# Designing a nanobody against Clostridium holo-[acyl-carrier-protein] synthase

The target is holo-[acyl-carrier-protein] synthase from Clostridium.

Target sequence: MIEGIGLKVFEITEFNKIININKEKFINDIFTSEERKYCEKRNNGSLAVRFAAKIAWMKATGEPDIFNFLDIEIVNDELGKPNIILYGEALLFFNKMKLHESILSLSHSKNIATAFVLLQK

Starting nanobody, numbered sequentially along the chain: QVQLQESGGGLVQAGGSLRLSCAASGNIENFNTVGWYRQAPGKERELVASIKPYVEPRYADSVKGRFTISRDNAKNTVYLQMNSLKPEDTAVYYCAARLASPRRRPVVTPDENYYWGQGTQVTVSS

Backbone model:
Amino acid sequence: MIEGIGLKVFEITEFNKIININKEKFINDIFTSEERKYCEKRNNGSLAVRFAAKIAWMKATGEPDIFNFLDIEIVNDELGKPNIILYGEALLFFNKMKLHESILSLSHSKNIATAFVLLQK
Amino acid sequence: QVQLQESGGGLVQAGGSLRLSCAASGNIENFNTVGWYRQAPGKERELVASIKPYVEPRYADSVKGRFTISRDNAKNTVYLQMNSLKPEDTAVYYCAARLASPRRRPVVTPDENYYWGQGTQVTVSS
């Protein structure tokens, strides 16, 4: 059963504007150490899709205001498939709502980053 | 311990403006989300506007285009600019905030991260 759907689309130029206001603070506020380590050798597109994924996850819950970005972690496996790992209040919400799975699809081009999240019971 | 103090409420004629302020005793950059809620007599408390770092503010449909939420981190203050006020906007307005949690572990109760102000009365006469 589908409990929620979230979609976030970023123009890469708009993402770059956000990050450039205070790059170090933005990075520390949004991304876990593992996400930063993964993106270290990659372009801003990898950060943009992760940021979009966290927003999409929050939207899918219907309660976007209550979650911290650092409690929603995007982890890629060896083949590059992204998955969502939850912590803190995000994990508590997921369990309270008896959700089974967060399905994630990421896509980006040179100009646009897109994330789609589907929450299933 | 974080404390929130609202100010700027009062009596205003319909069509007028007010600016509410919510001063925080702690560093407001440590909050995940700060919002304004209102409660009219005999009604439930409802979200008016909320602001979260790095994303667009959210507004109740009834106030879109008339109210603007903003934050000033240097002053540890969140504002609600209320324009084109209507008698239906009459309520006690509350500031509320949730702490940001940078840690990657379960928390026991999400409600422990929620702080409320005492409220400020807004009355809009027709």

Nothing here has been measured: every structure and every effect on binding is a model's prediction.

## 1. S101T/R104G

In the nanobody's CDR3, the backbone of S101 hydrogen-bonds to target N68. R104 lies against target T32 and Y87, hydrogen-bonds to the latter and forms a salt bridge with E73. Does the S101T/R104G variant outperform the starting design, our first baseline?

No, their predicted binding is about the same. The variant cannot be placed reliably on the target, so contacts offer no explanation. The baseline stays.

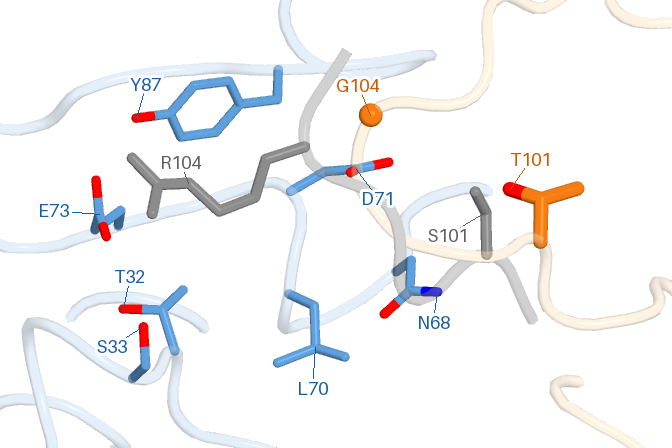
R104G and S101T near target T32, N68, E73 and Y87, with old side chains in gray, new ones in orange and target residues in blue. Throughout, dashed lines are the polar contacts of just the one model drawn; the description keeps to bonds found in a majority of the models.

## 2. S50K/Y54L

In CDR2, S50 hydrogen-bonds to target D65. Y54 nestles among target I18, F26, I30 and F51, and both touches and hydrogen-bonds to D29. Does S50K/Y54L reduce affinity?

Yes, predicted affinity drops, and we keep the baseline. The variant's position is uncertain. Leucine lacks tyrosine's ring and hydroxyl, and lysine may be too long to replace serine, so either could be responsible.

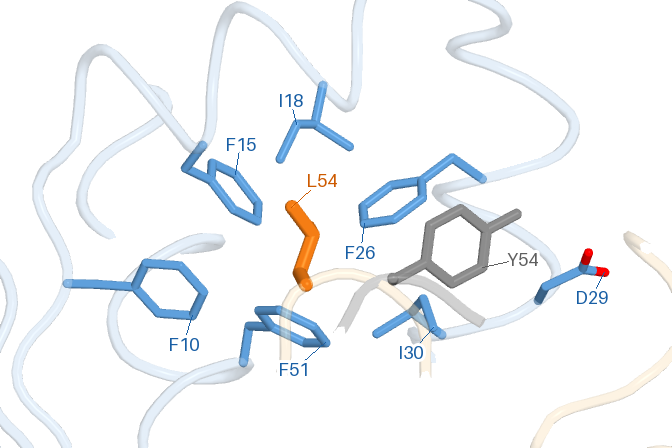
Y54L among target I18, F26, D29, I30 and F51.

## 3. T33R/V55F

T33 in CDR1 rests on target D65 and hydrogen-bonds to its backbone, while V55 in CDR2 leans on target I55. Keep or toss T33R/V55F?

Toss: modelled binding worsens. No dependable complex emerges, but both replacements are much bulkier and may crowd the interface.

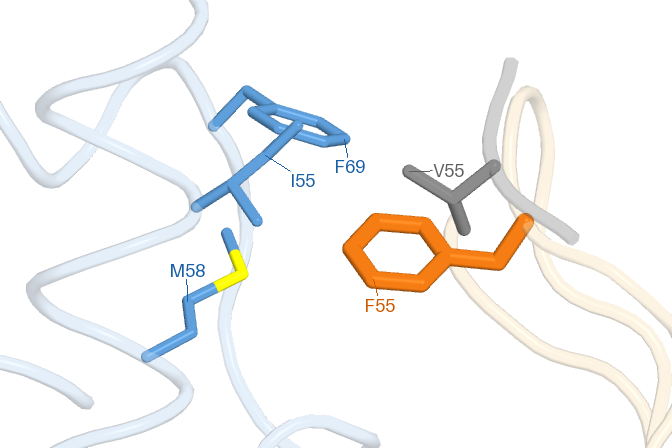
V55F beside target I55, M58 and F69.

## 4. R104G/P106I

R104 still engages target T32, E73 and Y87, while nearby P106 has no lasting contact. How is binding affected by R104G/P106I?

Positively, the model says, and this becomes the baseline. The backbone of G104 hydrogen-bonds to target D71, and I106 settles against G88. The neighboring nanobody arginine, R103, takes over the interactions with E73 and Y87.

Swapping in glycine and removing a proline may let the loop rearrange. R104G brought no gain alongside S101T in round 1, so its effect may depend on its companion.

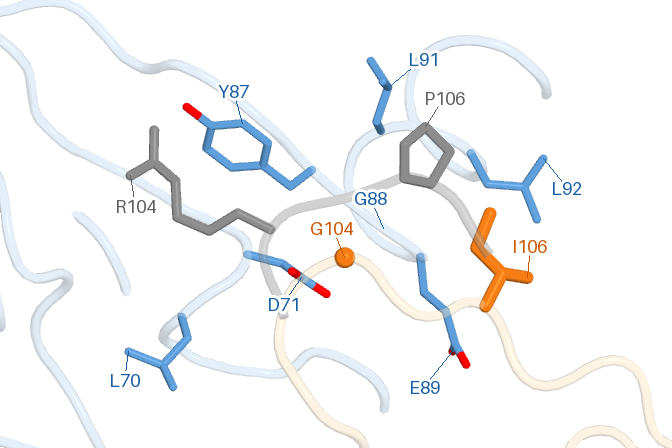
R104G and P106I near target D71, Y87, G88 and L92.

## 5. R98Y/R105D

R98 in CDR3 lies against target I66, hydrogen-bonds to its backbone and forms a salt bridge with E89. R105 only grazes E89. What happens to affinity with R98Y/R105D?

Predicted affinity falls, so the baseline stands. There is no trustworthy structure to inspect, but removing two positive charges and adding a negative one near the target's acidic E89 is a plausible cause.

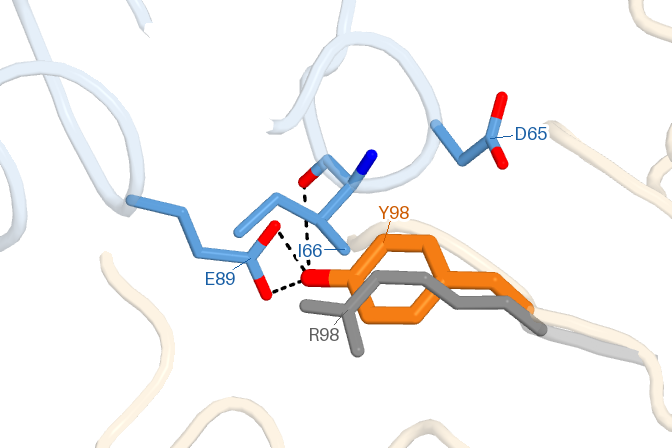
R98Y near target D65, I66 and E89.

## 6. P53I/R103P

P53 in CDR2 brushes target F69. R103 lies along target T32, L70 and Y87, hydrogen-bonds to Y87 and the L70 backbone, and pairs with E73. Does the P53I/R103P variant outperform the baseline?

No, it is predicted to underperform and is dropped. I53 lightly touches target D29 and F69, and nanobody V55 now rests on F69. P103 retains only the packing against L70. Losing arginine's polar interactions is the likelier cost, though this round cannot separate the substitutions.

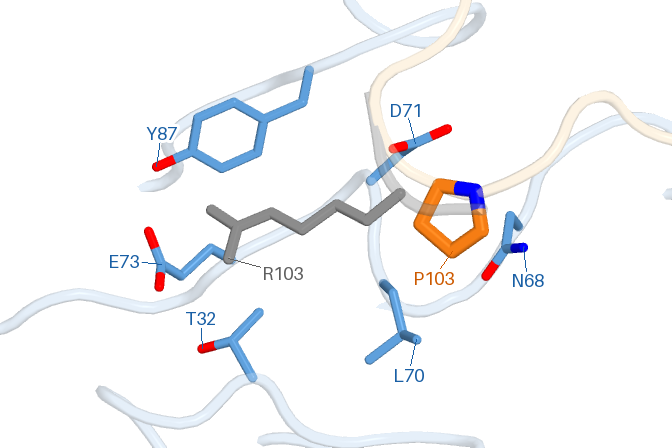
R103P near target T32, L70, E73 and Y87.

## 7. A100M/R105V

In CDR3, A100 makes no consistent contact and R105 just reaches target E89. Does A100M/R105V reduce affinity?

No, it raises predicted affinity, and both substitutions join the baseline. M100 lies against target N68, V105 skims G88 and E89, and nanobody N32 gains a hydrogen bond to the backbone of target I66. Methionine may cover surface that alanine cannot reach, although either substitution could be contributing.

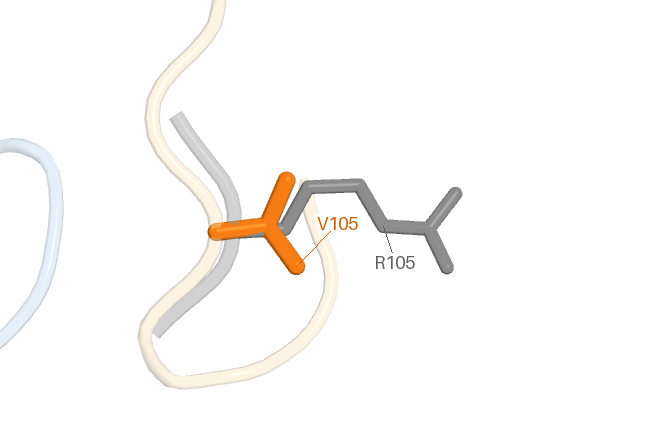
R105V, with no target residue close enough to be drawn.

## 8. V55P/V107A

V55 touches target F69 lightly in this baseline, and the backbone of V107 in CDR3 hydrogen-bonds to target E89. Keep or toss V55P/V107A?

Toss: computed binding is far worse, and the model settles on no clear placement. Alanine could still make a backbone hydrogen bond, so the old contacts explain little. Proline may distort CDR2 right beside Y54.

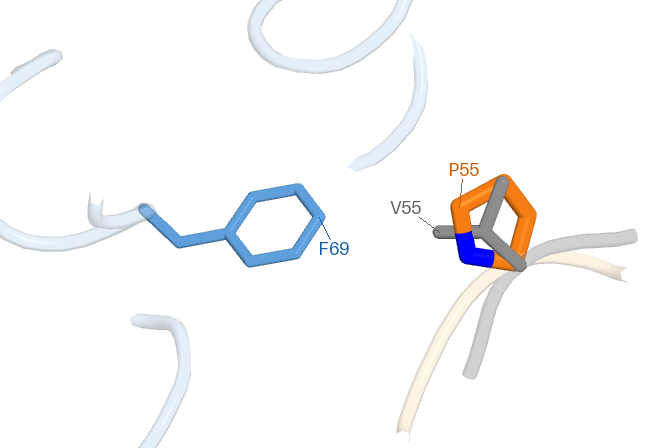
V55P beside target F69.

## 9. Y54I/E56I

Y54 sits among target I18, F26, I30 and F51 and hydrogen-bonds to D29. E56, also in CDR2, has no regular partner. How is binding affected by Y54I/E56I?

Very negatively, by prediction, and the baseline is unchanged. The binding mode is unresolved. As in round 2, an aliphatic residue may be a poor stand-in for tyrosine, though again a second substitution clouds the reading.

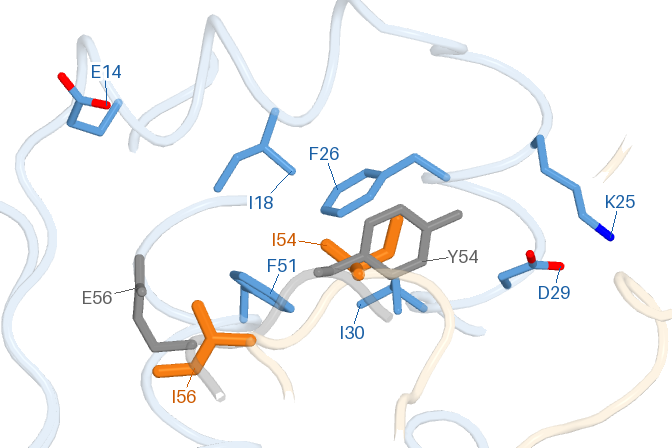
Y54I and E56I near target I18, F26, D29, I30 and F51.

## 10. P53I

P53 has only its glancing contact with target F69. What happens to affinity when P53I is introduced alone?

Predicted affinity rises sharply, giving a new baseline. I53 itself merely brushes target K25, D29 and F69. Elsewhere, nanobody M100 rests on target D29, S101 hydrogen-bonds to N68, and the backbone of nanobody E29 bonds to K25. Nanobody N32 and R103 lose their bonds to the backbones of target I66 and L70 respectively, and R58 stops packing against target D65.

Such light direct contact hardly explains the gain. Removing proline may let CDR2 and the nearby loops seat better. The result also points to R103P as the liability in round 6, although that baseline was different.

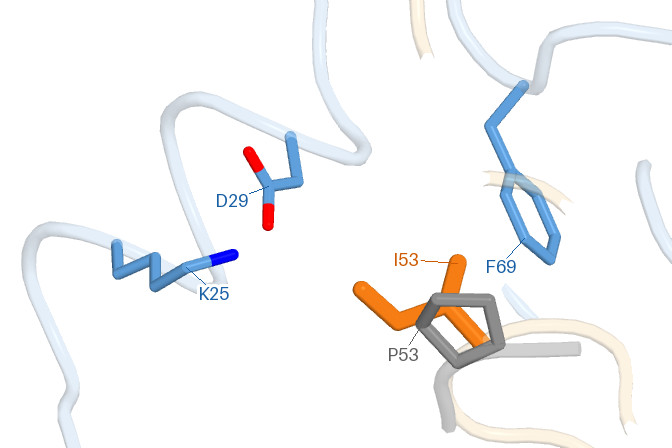
P53I near target K25, D29 and F69.

## 11. E29I/Y54F

E29 in CDR1 hydrogen-bonds through its backbone to target K25. Y54 lies against target F26, D29, I30 and F51 and hydrogen-bonds to D29. Does the E29I/Y54F variant outperform the baseline?

No, it underperforms badly in the model and is discarded. The nanobody shifts, and I29 finds no stable partner. F54 moves to target K8, I18, F51 and I55, with a backbone hydrogen bond to K8, while nanobody N30 and F31 move onto target F26. The nanobody's N32, V55 and S101 lose their links to target F67, I55 and N68 respectively.

Phenylalanine lacks only the hydroxyl, suggesting that the bond to D29 helps hold the ring in place. E29I may share the blame.

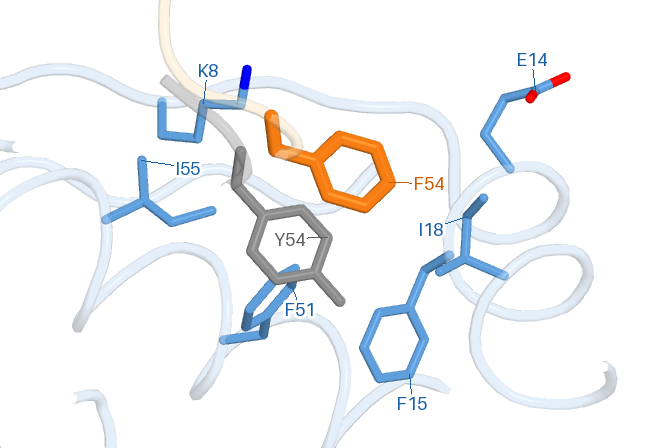
Y54F near target K8, I18, F51 and I55, with the old nanobody laid onto the new pose.

## 12. R103A

R103 lies along target L70 and Y87 and forms a salt bridge with E73. Does R103A reduce affinity?

Yes, the model expects weaker binding, so arginine stays. A103 still touches L70 but reaches neither Y87 nor E73. This lone substitution suggests that arginine's length and charge matter here, consistent with round 6.

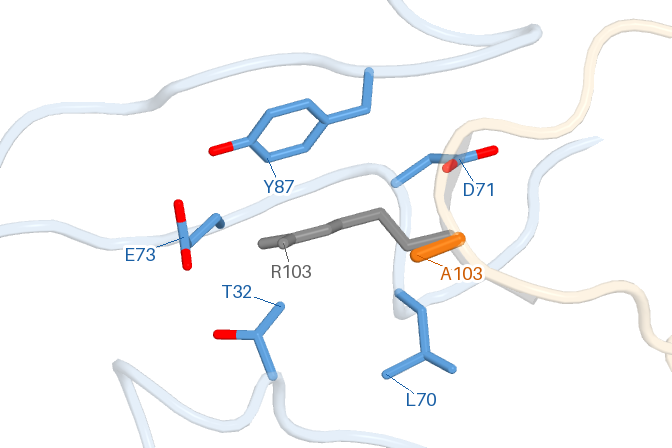
R103A near target L70, E73 and Y87.

## 13. I53V/R103Y

I53 skims target K25, D29 and F69, while R103 engages target L70, Y87 and E73. Keep or toss I53V/R103Y?

Toss: predicted binding is much worse, with no convincing placement. Tyrosine offers bulk but, like proline and alanine, cannot form a salt bridge with E73. Shortening I53 may add to the loss.

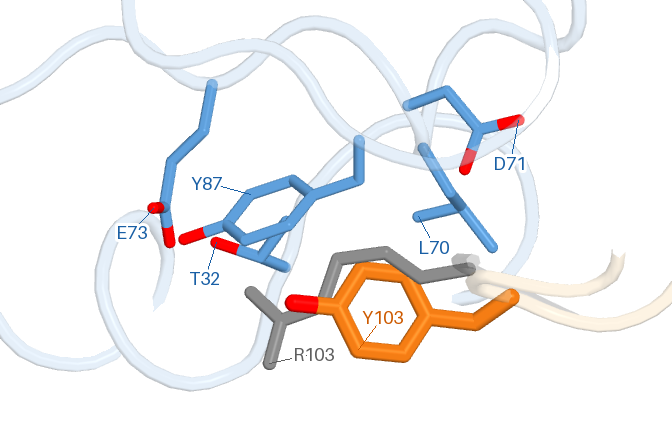
R103Y near target L70, E73 and Y87.

## 14. T109S

T109 in CDR3 makes no persistent contact with the target. How is binding affected by T109S?

It isn't, really: predicted binding is about level, and the baseline stays. S109 has no steady partner either, so the missing methyl group probably matters little.

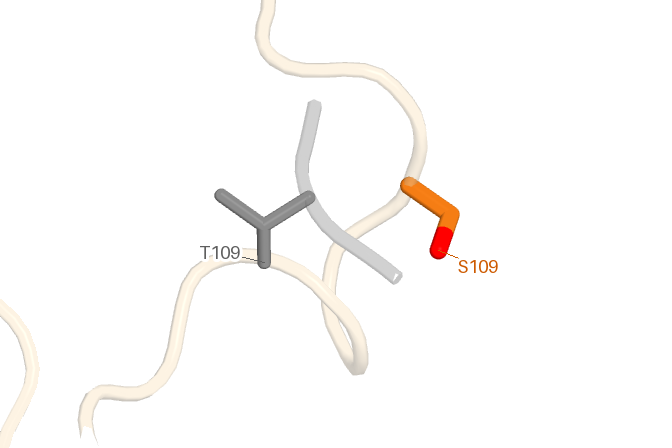
T109S, with the old nanobody laid onto the new pose and no target residue close enough to be drawn.

## 15. T33P/S101G

T33 rests on target D65 and hydrogen-bonds to its backbone, and S101 hydrogen-bonds to target N68. What happens to affinity with T33P/S101G?

Computed affinity falls steeply, and the baseline holds. P33 still touches D65 but loses the hydrogen bond, while G101 bonds to N68 through its backbone. Nanobody K52 gains contact with D65 and R103 regains its bond to the L70 backbone, but E29, N32 and M100 lose their links to target K25, F67 and D29 respectively.

Proline cannot donate a hydrogen bond and may bend CDR1, while glycine may loosen CDR3. Either could account for the loss.

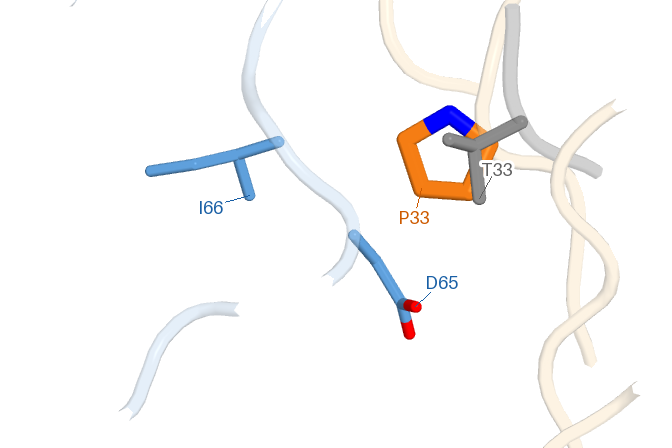
T33P beside target D65 and I66.

## The best design and what the target wants

The best design comes from round 10 and carries P53I/A100M/R104G/R105V/P106I. It is predicted to bind far better than the starting nanobody, with a confidently modelled interface.

Final sequence: QVQLQESGGGLVQAGGSLRLSCAASGNIENFNTVGWYRQAPGKERELVASIKIYVEPRYADSVKGRFTISRDNAKNTVYLQMNSLKPEDTAVYYCAARLMSPRGVIVVTPDENYYWGQGTQVTVSS

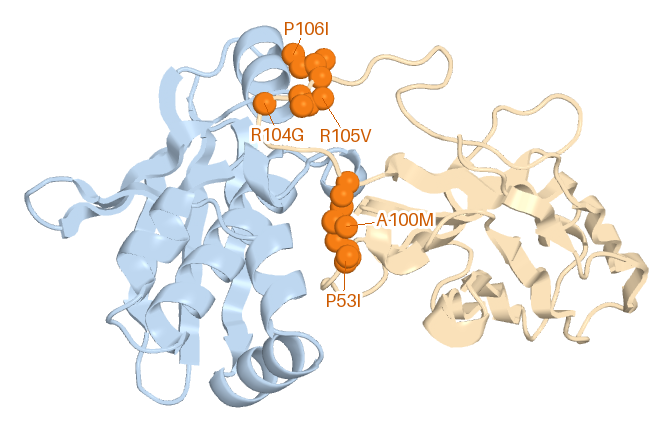
The final complex, with the target in pale blue, the nanobody in pale orange and side chains that differ from the start as orange spheres.

The predictions favor tyrosine at nanobody position 54, with its ring against target F26, I30 and F51 and a hydrogen bond to D29. Every replacement fares worse, though always in a pair. Next door, isoleucine clearly beats proline at 53, and modestly sized V55 meets target I55.

Around target D65 to F69, the model favors keeping the nanobody's polar network. Small T33 and S50 hydrogen-bond to D65, R58 supplies a salt bridge there, N32 and K52 bond to the F67 backbone, R98 holds I66, and S101 bonds to N68.

In CDR3, the predictions favor arginine at 103 to reach target E73 and Y87, followed by glycine at 104, whose backbone meets D71. Hydrophobic M100, V105 and I106 also feature in the gains, though none is tested alone. Position 109 tolerates serine.

The changes to avoid, on these predictions, are removing the charge at 103 and, less certainly because they come in pairs, proline at 33 or 55, bulky residues at 33, 50 or 55, and trading arginines for neutral aromatic or acidic residues near target E89.